# A helical minibinder against a restriction enzyme domain

The starting design is an 81-residue minibinder that lays its second and third helices against its target, a type I restriction enzyme R protein N-terminal domain-containing protein.

Starting design: MSVLEEMREAFNKVKNIGDLGINSPEERIVYIARIAHRYRGTVDSYGDYDKMTPEQKEIKDLYEELRNELKEVIEELRKAQ

Target: MNYPASLIAIEKEIQMGELKKRFDILVYKNDHPWLLIECKEMNTPIDEVVMQQLLRYQTVVQASYLIVTNGNDTRGIGRENDQLITLNTIPVYQ

This is the structural model for those sequences.
Amino acid sequence: MNYPASLIAIEKEIQMGELKKRFDILVYKNDHPWLLIECKEMNTPIDEVVMQQLLRYQTVVQASYLIVTNGNDTRGIGRENDQLITLNTIPVYQ
Amino acid sequence: MSVLEEMREAFNKVKNIGDLGINSPEERIVYIARIAHRYRGTVDSYGDYDKMTPEQKEIKDLYEELRNELKEVIEELRKAQ
Repeated sequence: MNYPASLIAIEKEIQMGELKKRFDILVYKNDHPWLLIECKEMNTPIDEVVMQQLLRYQTVVQASYLIVTNGNDTRGIGRENDQLITLNTIPVYQ
Repeated sequence: MSVLEEMREAFNKVKNIGDLGINSPEERIVYIARIAHRYRGTVDSYGDYDKMTPEQKEIKDLYEELRNELKEVIEELRKAQ
């Protein structure tokens, strides 16, 4: 994954409209949030309800990638070239 | 099993993370963050440390040890770069 260690933050709160969300892992790029990771308990399925919530987060946060993982399964939404993409792995830092 | 007993078992797995086949520092960071996430809501509900029961203090202390393990893995990643 090649994440610069000095750019990794844990348990960071992000403002999302009037609500705040604390993500488990945040990686910065160019002084901005680049990757946000939400962790789930191992037995919590990453289903369509979870992915719809992640899509809602994507509309209000300015990170390039939002990832949810329960340790067995990893899903995500990214924005590349102004287009939304889906992911099933945690992206490599470039 | 009580919260405290669950946390002790989870912390032991973190201390022995090499036995879990999790080999990269970044994967270890995600694993430990997931464990800490499980207990974060509980610990946040306890209020002032001085007013906690002895069991709540031990849970809080273990949670902080999980956070310290996570910070140590991040530091190890930094030193290897």

On binder helix 2, Val30 and Ala33 rest on target Ile25, while His37, Arg40 and Asp44 meet a charged patch of target Glu11, Arg22 and Asp24. Helix 3 runs past target Glu11, Ile10 and Ala5, and binder Glu26 and Gln81 hydrogen-bond to the backbone near the target's N-terminus. All structures and outcomes here are computed predictions, with no experimental confirmation.

Each mutant is compared with the working design, the best so far, which is initially the starting design. Edits always refer to the binder.

## Around the charged patch

What does Arg40Tyr do on helix 2?

The mutant ranks worse. Arg40 forms a salt bridge with target Asp24, lies against Glu11 and Arg22, and hydrogen-bonds to the Arg22 backbone. Tyrosine yields no reliable binding pose, plausibly because a neutral ring cannot replace the charge pair.

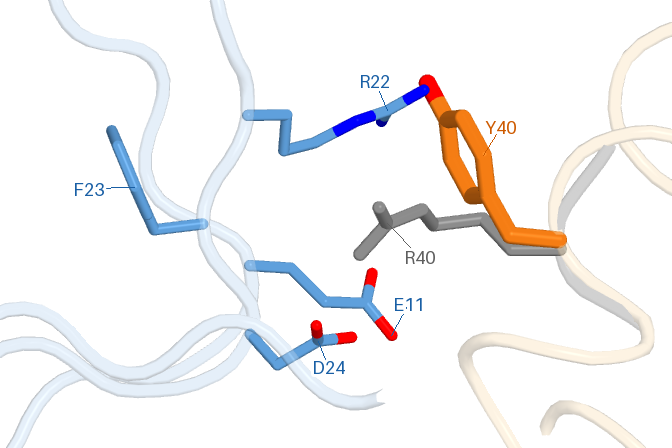
Arg40Tyr is overlaid on the earlier pose, with the old side chain gray, the new one orange, and target Glu11, Arg22 and Asp24 blue. These views use one predicted model apiece and draw its polar contacts as dashes; the discussion ignores those that don't recur across predictions.

How does Ala33Ser+Ala36Glu fare on the same helix?

It is predicted to bind worse. Ala33 sits on target Ile25 and Ala36 only grazes target Glu11; the mutant's placement is uncertain. A hydroxyl may suit the nonpolar Ile25 poorly, or the new acid may repel Glu11, but the two effects cannot be separated.

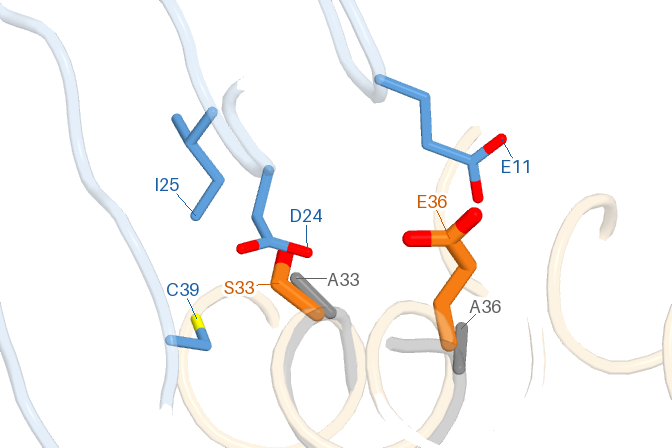
Ala33Ser+Ala36Glu is overlaid on the earlier pose near target Glu11 and Ile25.

What follows from Arg40Glu+Arg67Tyr, spanning helices 2 and 3?

The predicted effect is negative. These arginines pair with target Asp24 and Glu11, respectively, and without them no dependable pose emerges. Removing both positive charges while adding an acid probably mismatches this mostly acidic patch.

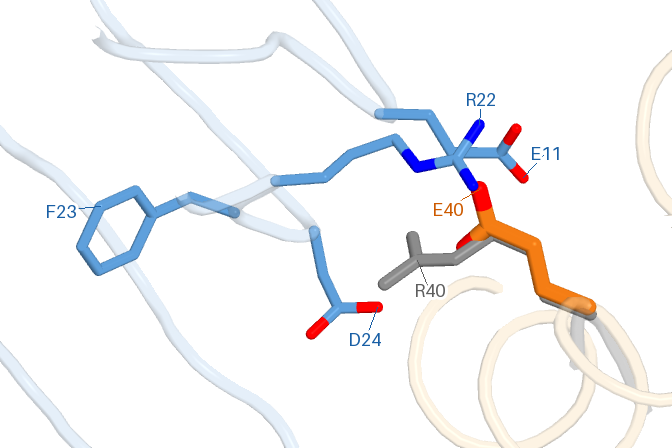
Arg40Glu is overlaid on the earlier pose beside target Glu11, Arg22 and Asp24.

## Early helix 2 and the scaffold behind it

What comes of Val30Ile, which adds one carbon on helix 2?

It is predicted to bind far better and becomes the working design. Valine reaches only target Ile25, whereas isoleucine also reaches Ile37 and Ile90. Binder Glu27 gains contact with target Met1 too. The longer branch appears to fill a hydrophobic cluster that valine leaves partly open.

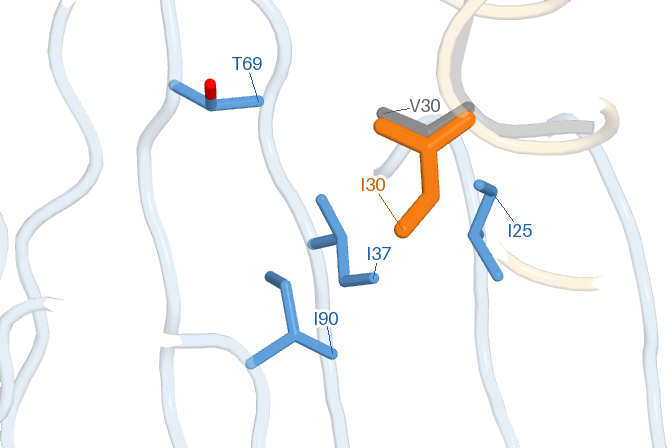
Val30Ile is shown with target Ile25, Ile37, Thr69 and Ile90.

What about Phe11Leu+Gly18Glu, in helix 1 and the following loop?

The mutant ranks better, and both edits are carried forward. Neither position keeps up a contact with the target before or after, so the contacts do not explain the gain, and neither edit can be credited alone.

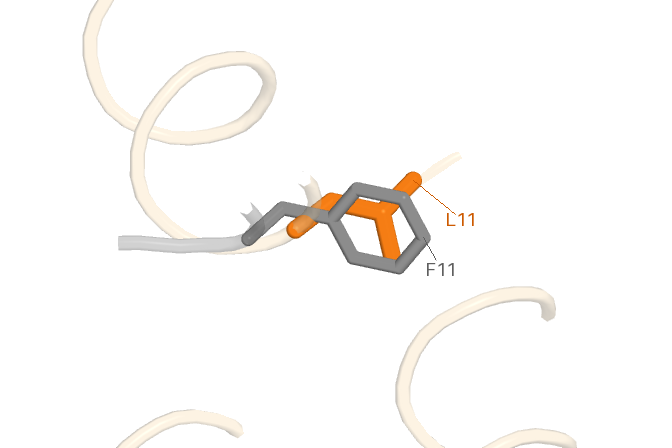
Phe11Leu is shown with no target residue close enough to draw.

## Along helix 2

How does trimming a side chain with Arg40Ala affect the complex?

It is predicted to destabilize the complex greatly. Alanine can neither pair with target Asp24 nor match arginine's reach across Glu11 and Arg22, and the pose becomes uncertain. Since both a small residue and a large ring fare poorly here, arginine's charge and length likely matter, despite the like charge of target Arg22 nearby.

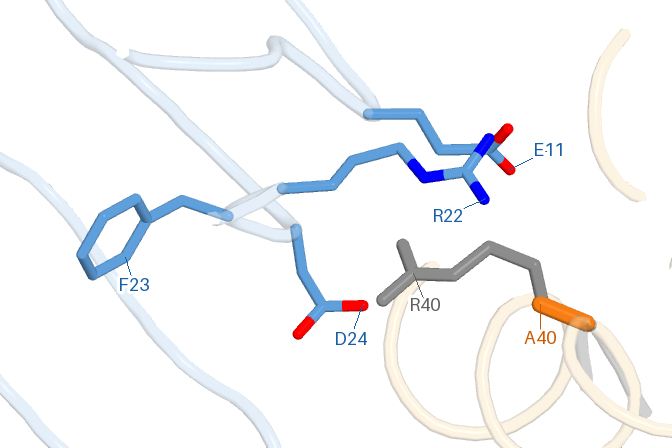
Arg40Ala is overlaid on the earlier pose near target Glu11, Arg22 and Asp24.

What happens at another arginine with Arg34Val?

The predicted effect is positive, and Val34 joins the working design. Valine keeps arginine's contacts with target Cys39, Asn70 and Gly71. Binder His37 gains contact with target Lys40, while binder Ile30 loses touch with target Ile25. Arg34 has no salt bridge to give up, so a compact side chain may do the same packing with less flexibility and no charge to bury.

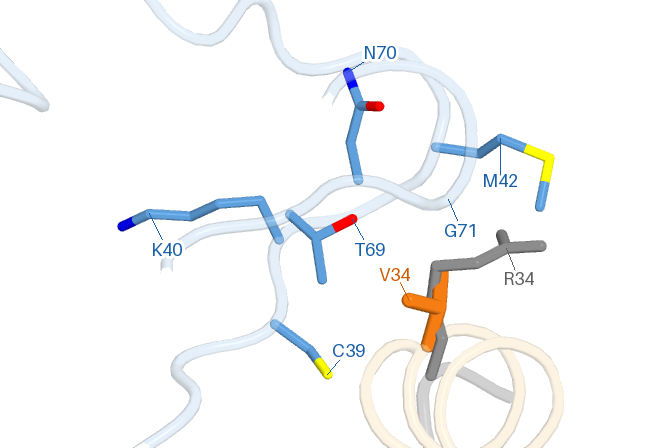
Arg34Val is shown with target Cys39, Lys40, Asn70 and Gly71.

## The target's N-terminus and neighbouring strands

Where does Glu26Met+Arg78Trp, on helices 2 and 3, rank?

It ranks far worse. Glu26 lies against target Met1 and Tyr3 and hydrogen-bonds to the backbone of Asn2 and Tyr3, while Arg78 rests on target Ala5. The mutant cannot be placed with confidence. Methionine is a poor substitute for a carboxylate's hydrogen bonds, though tryptophan's bulk may also contribute.

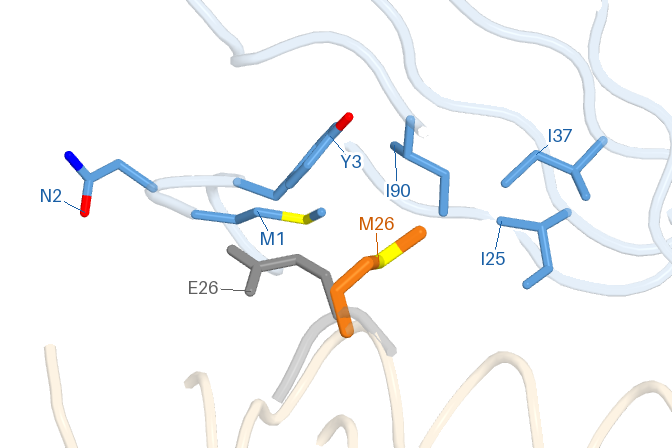
Glu26Met is shown with target Met1, Asn2 and Tyr3.

What does exchanging rings with His37Tyr do on helix 2?

The mutant is far inferior by the score. His37 hydrogen-bonds to target Asp24 and the Cys39 backbone. Tyrosine still touches both residues but bonds to target Glu11 instead, and the binder shifts. Binder Ile29, Val34 and Arg38 gain contacts with target Ile8, Thr69 and Met42, respectively, while binder Glu26 loses its backbone bonds and its contact with target Met1. The longer side chain seems to fit only at the expense of the original hydrogen bonds.

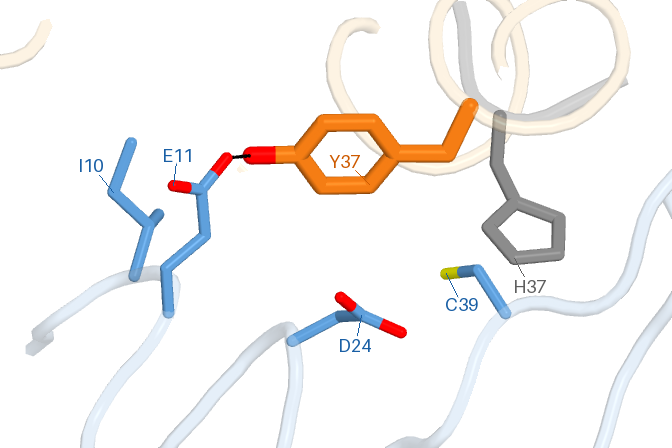
His37Tyr is shown near target Glu11, Asp24 and Cys39, with the old binder overlaid on the new pose.

How does Gln81Ile fare at the binder's C-terminus?

It is predicted to bind far worse. Gln81 hydrogen-bonds to the backbone of target Tyr3 and Ala5. Isoleucine's side chain has no polar group for that job, which may explain why no clear pose is found.

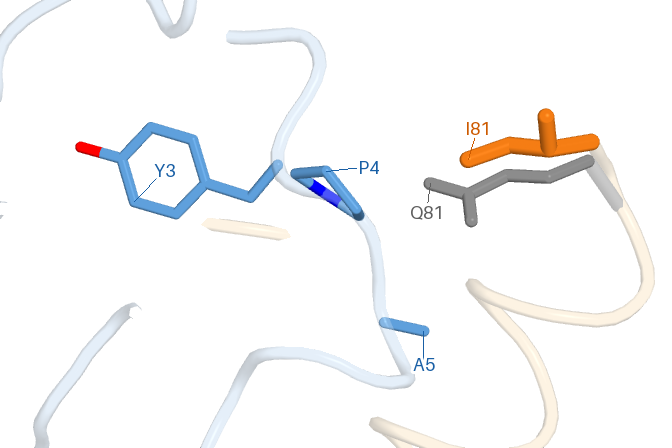
Gln81Ile is overlaid on the earlier pose beside target Tyr3, Pro4 and Ala5.

What is the effect of Tyr31Glu+Ile74Tyr, on helices 2 and 3?

The predicted effect is strongly negative. Tyr31 only brushes target Met42, whereas Ile74 nestles against target Ala5 and Ile8. The mutant lacks a trustworthy pose. Tyrosine may crowd the nonpolar contact at position 74, although the new charge at 31 could share the blame.

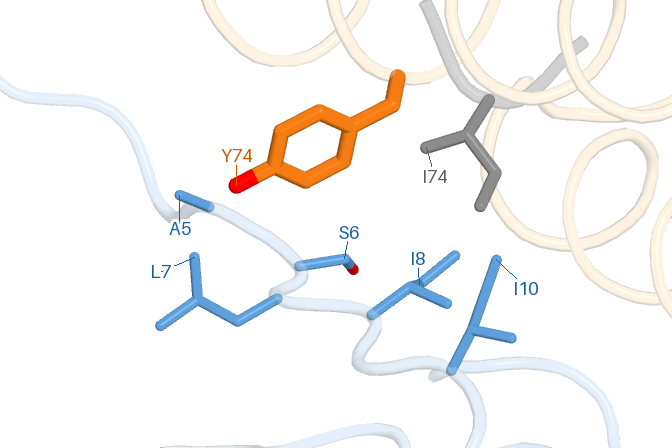
Ile74Tyr is shown with target Ala5, Ile8 and Ile10.

What about Arg40Thr+Gln81Trp, on helix 2 and the tail?

The pair is predicted to destabilize the complex severely, leaving its arrangement uncertain. Threonine cannot form arginine's salt bridge with target Asp24, and tryptophan is unlikely to reproduce glutamine's bonds to the target backbone. Both positions also suffer under single edits, so either could be responsible.

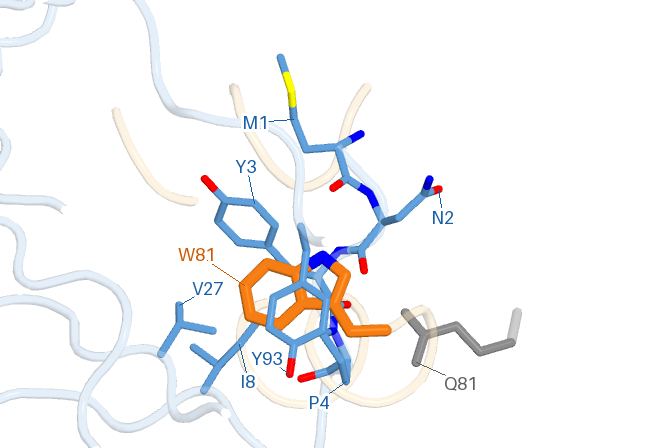
Gln81Trp is overlaid on the earlier pose near target Met1, Asn2, Tyr3 and Pro4.

## The charged patch and the isoleucine cluster

How does Tyr63Lys, on helix 3, compare with the working design?

It ranks far worse. Tyr63 hydrogen-bonds to target Glu11. Lysine could in principle pair with that acid, yet it gives no convincing pose, suggesting that the ring's shape or its placement of the hydroxyl matters more than charge.

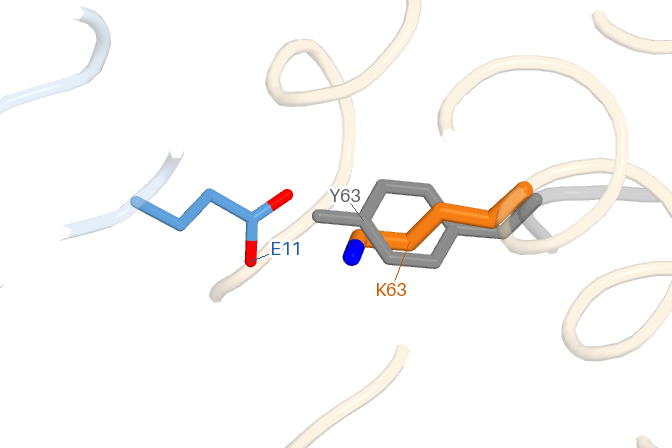
Tyr63Lys is overlaid on the earlier pose beside target Glu11.

What does Ile30Arg do on helix 2?

The mutant is predicted to bind far worse. Ile30 sits against target Ile37 and Ile90, and with arginine the binder has no well-defined placement. Pushing a long, charged side chain among those hydrocarbons is probably costly.

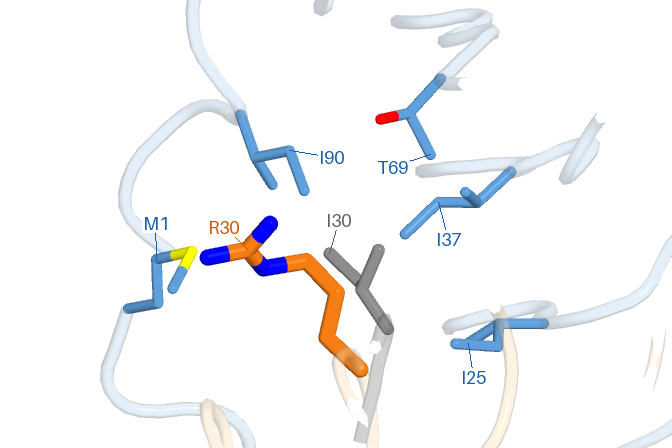
Ile30Arg is shown with target Ile25, Ile37 and Ile90.

What results from placing two valines on helix 2 with Ile30Val+Arg40Val?

The mutant is far inferior by the score, and its pose is unreliable. The first edit undoes the extension that reaches target Ile37 and Ile90, and the second removes the charge that pairs with target Asp24. Earlier single edits suggest that both contribute.

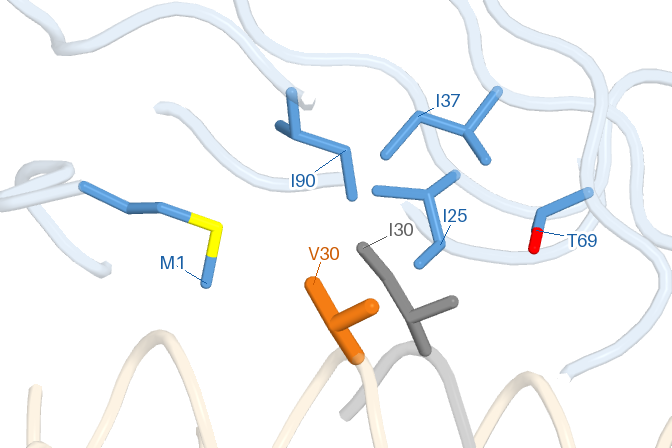
Ile30Val is shown with target Ile25, Ile37 and Ile90.

How does His37Lys+Arg40Ala, which moves a positive charge one turn along helix 2, fare?

It ranks far worse. His37 and Arg40 both engage target Asp24, and His37 also bonds to the target's Cys39 backbone; the mutant has no credible pose. Arg40Ala alone is already strongly unfavorable, so lysine apparently does not compensate, but its own effect is unknown.

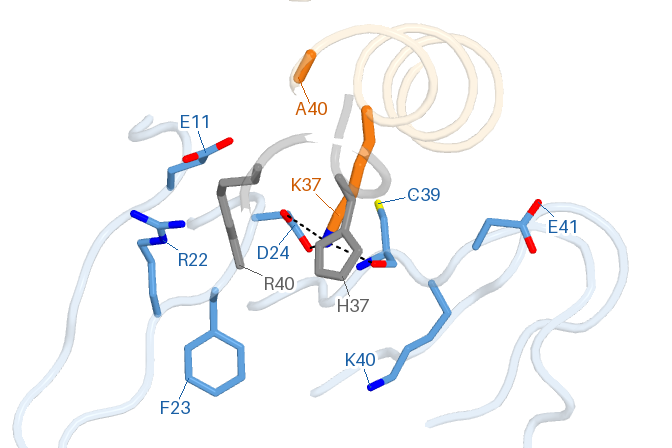
His37Lys+Arg40Ala is shown with target Glu11, Arg22, Asp24 and Cys39.

## The whole interface

The best design overall carries Phe11Leu+Gly18Glu+Val30Ile+Arg34Val. It is predicted to bind far better than the start, with a confidently modelled interface.

Final design: MSVLEEMREALNKVKNIEDLGINSPEERIIYIAVIAHRYRGTVDSYGDYDKMTPEQKEIKDLYEELRNELKEVIEELRKAQ

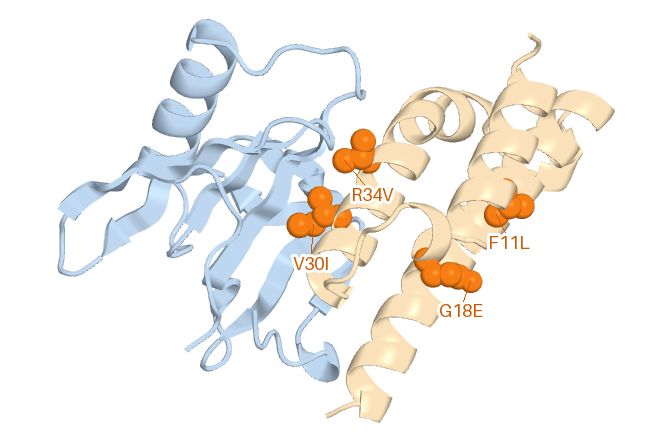
The final complex shows the target in pale blue and the binder in pale orange, with side chains that differ from the start as orange spheres.

The predictions favor closely fitted nonpolar side chains on helix 2: isoleucine at 30 against target Ile37 and Ile90, alanine at 33 over Ile25, and valine at 34 against Cys39, Asn70 and Gly71. On helix 3, Leu70, Ile74 and Leu77 cover target Ile10, Ile8 and Ala5, though none is tested alone.

At the charged patch, they favor histidine at 37 and arginine at 40 for target Asp24, and tyrosine at 63 for target Glu11. Binder Arg38, Asp44 and Arg67 add modelled salt bridges to target Glu41, Arg22 and Glu11, respectively. The target's N-terminal backbone is best served by hydrogen-bonding partners: binder Gln81 and, less certainly, Glu26.

The predictions argue against a charge or a shorter branch at 30, removing arginine at 40, tyrosine at 37, lysine at 63, and hydrophobic side chains in place of those that hydrogen-bond to the target's backbone.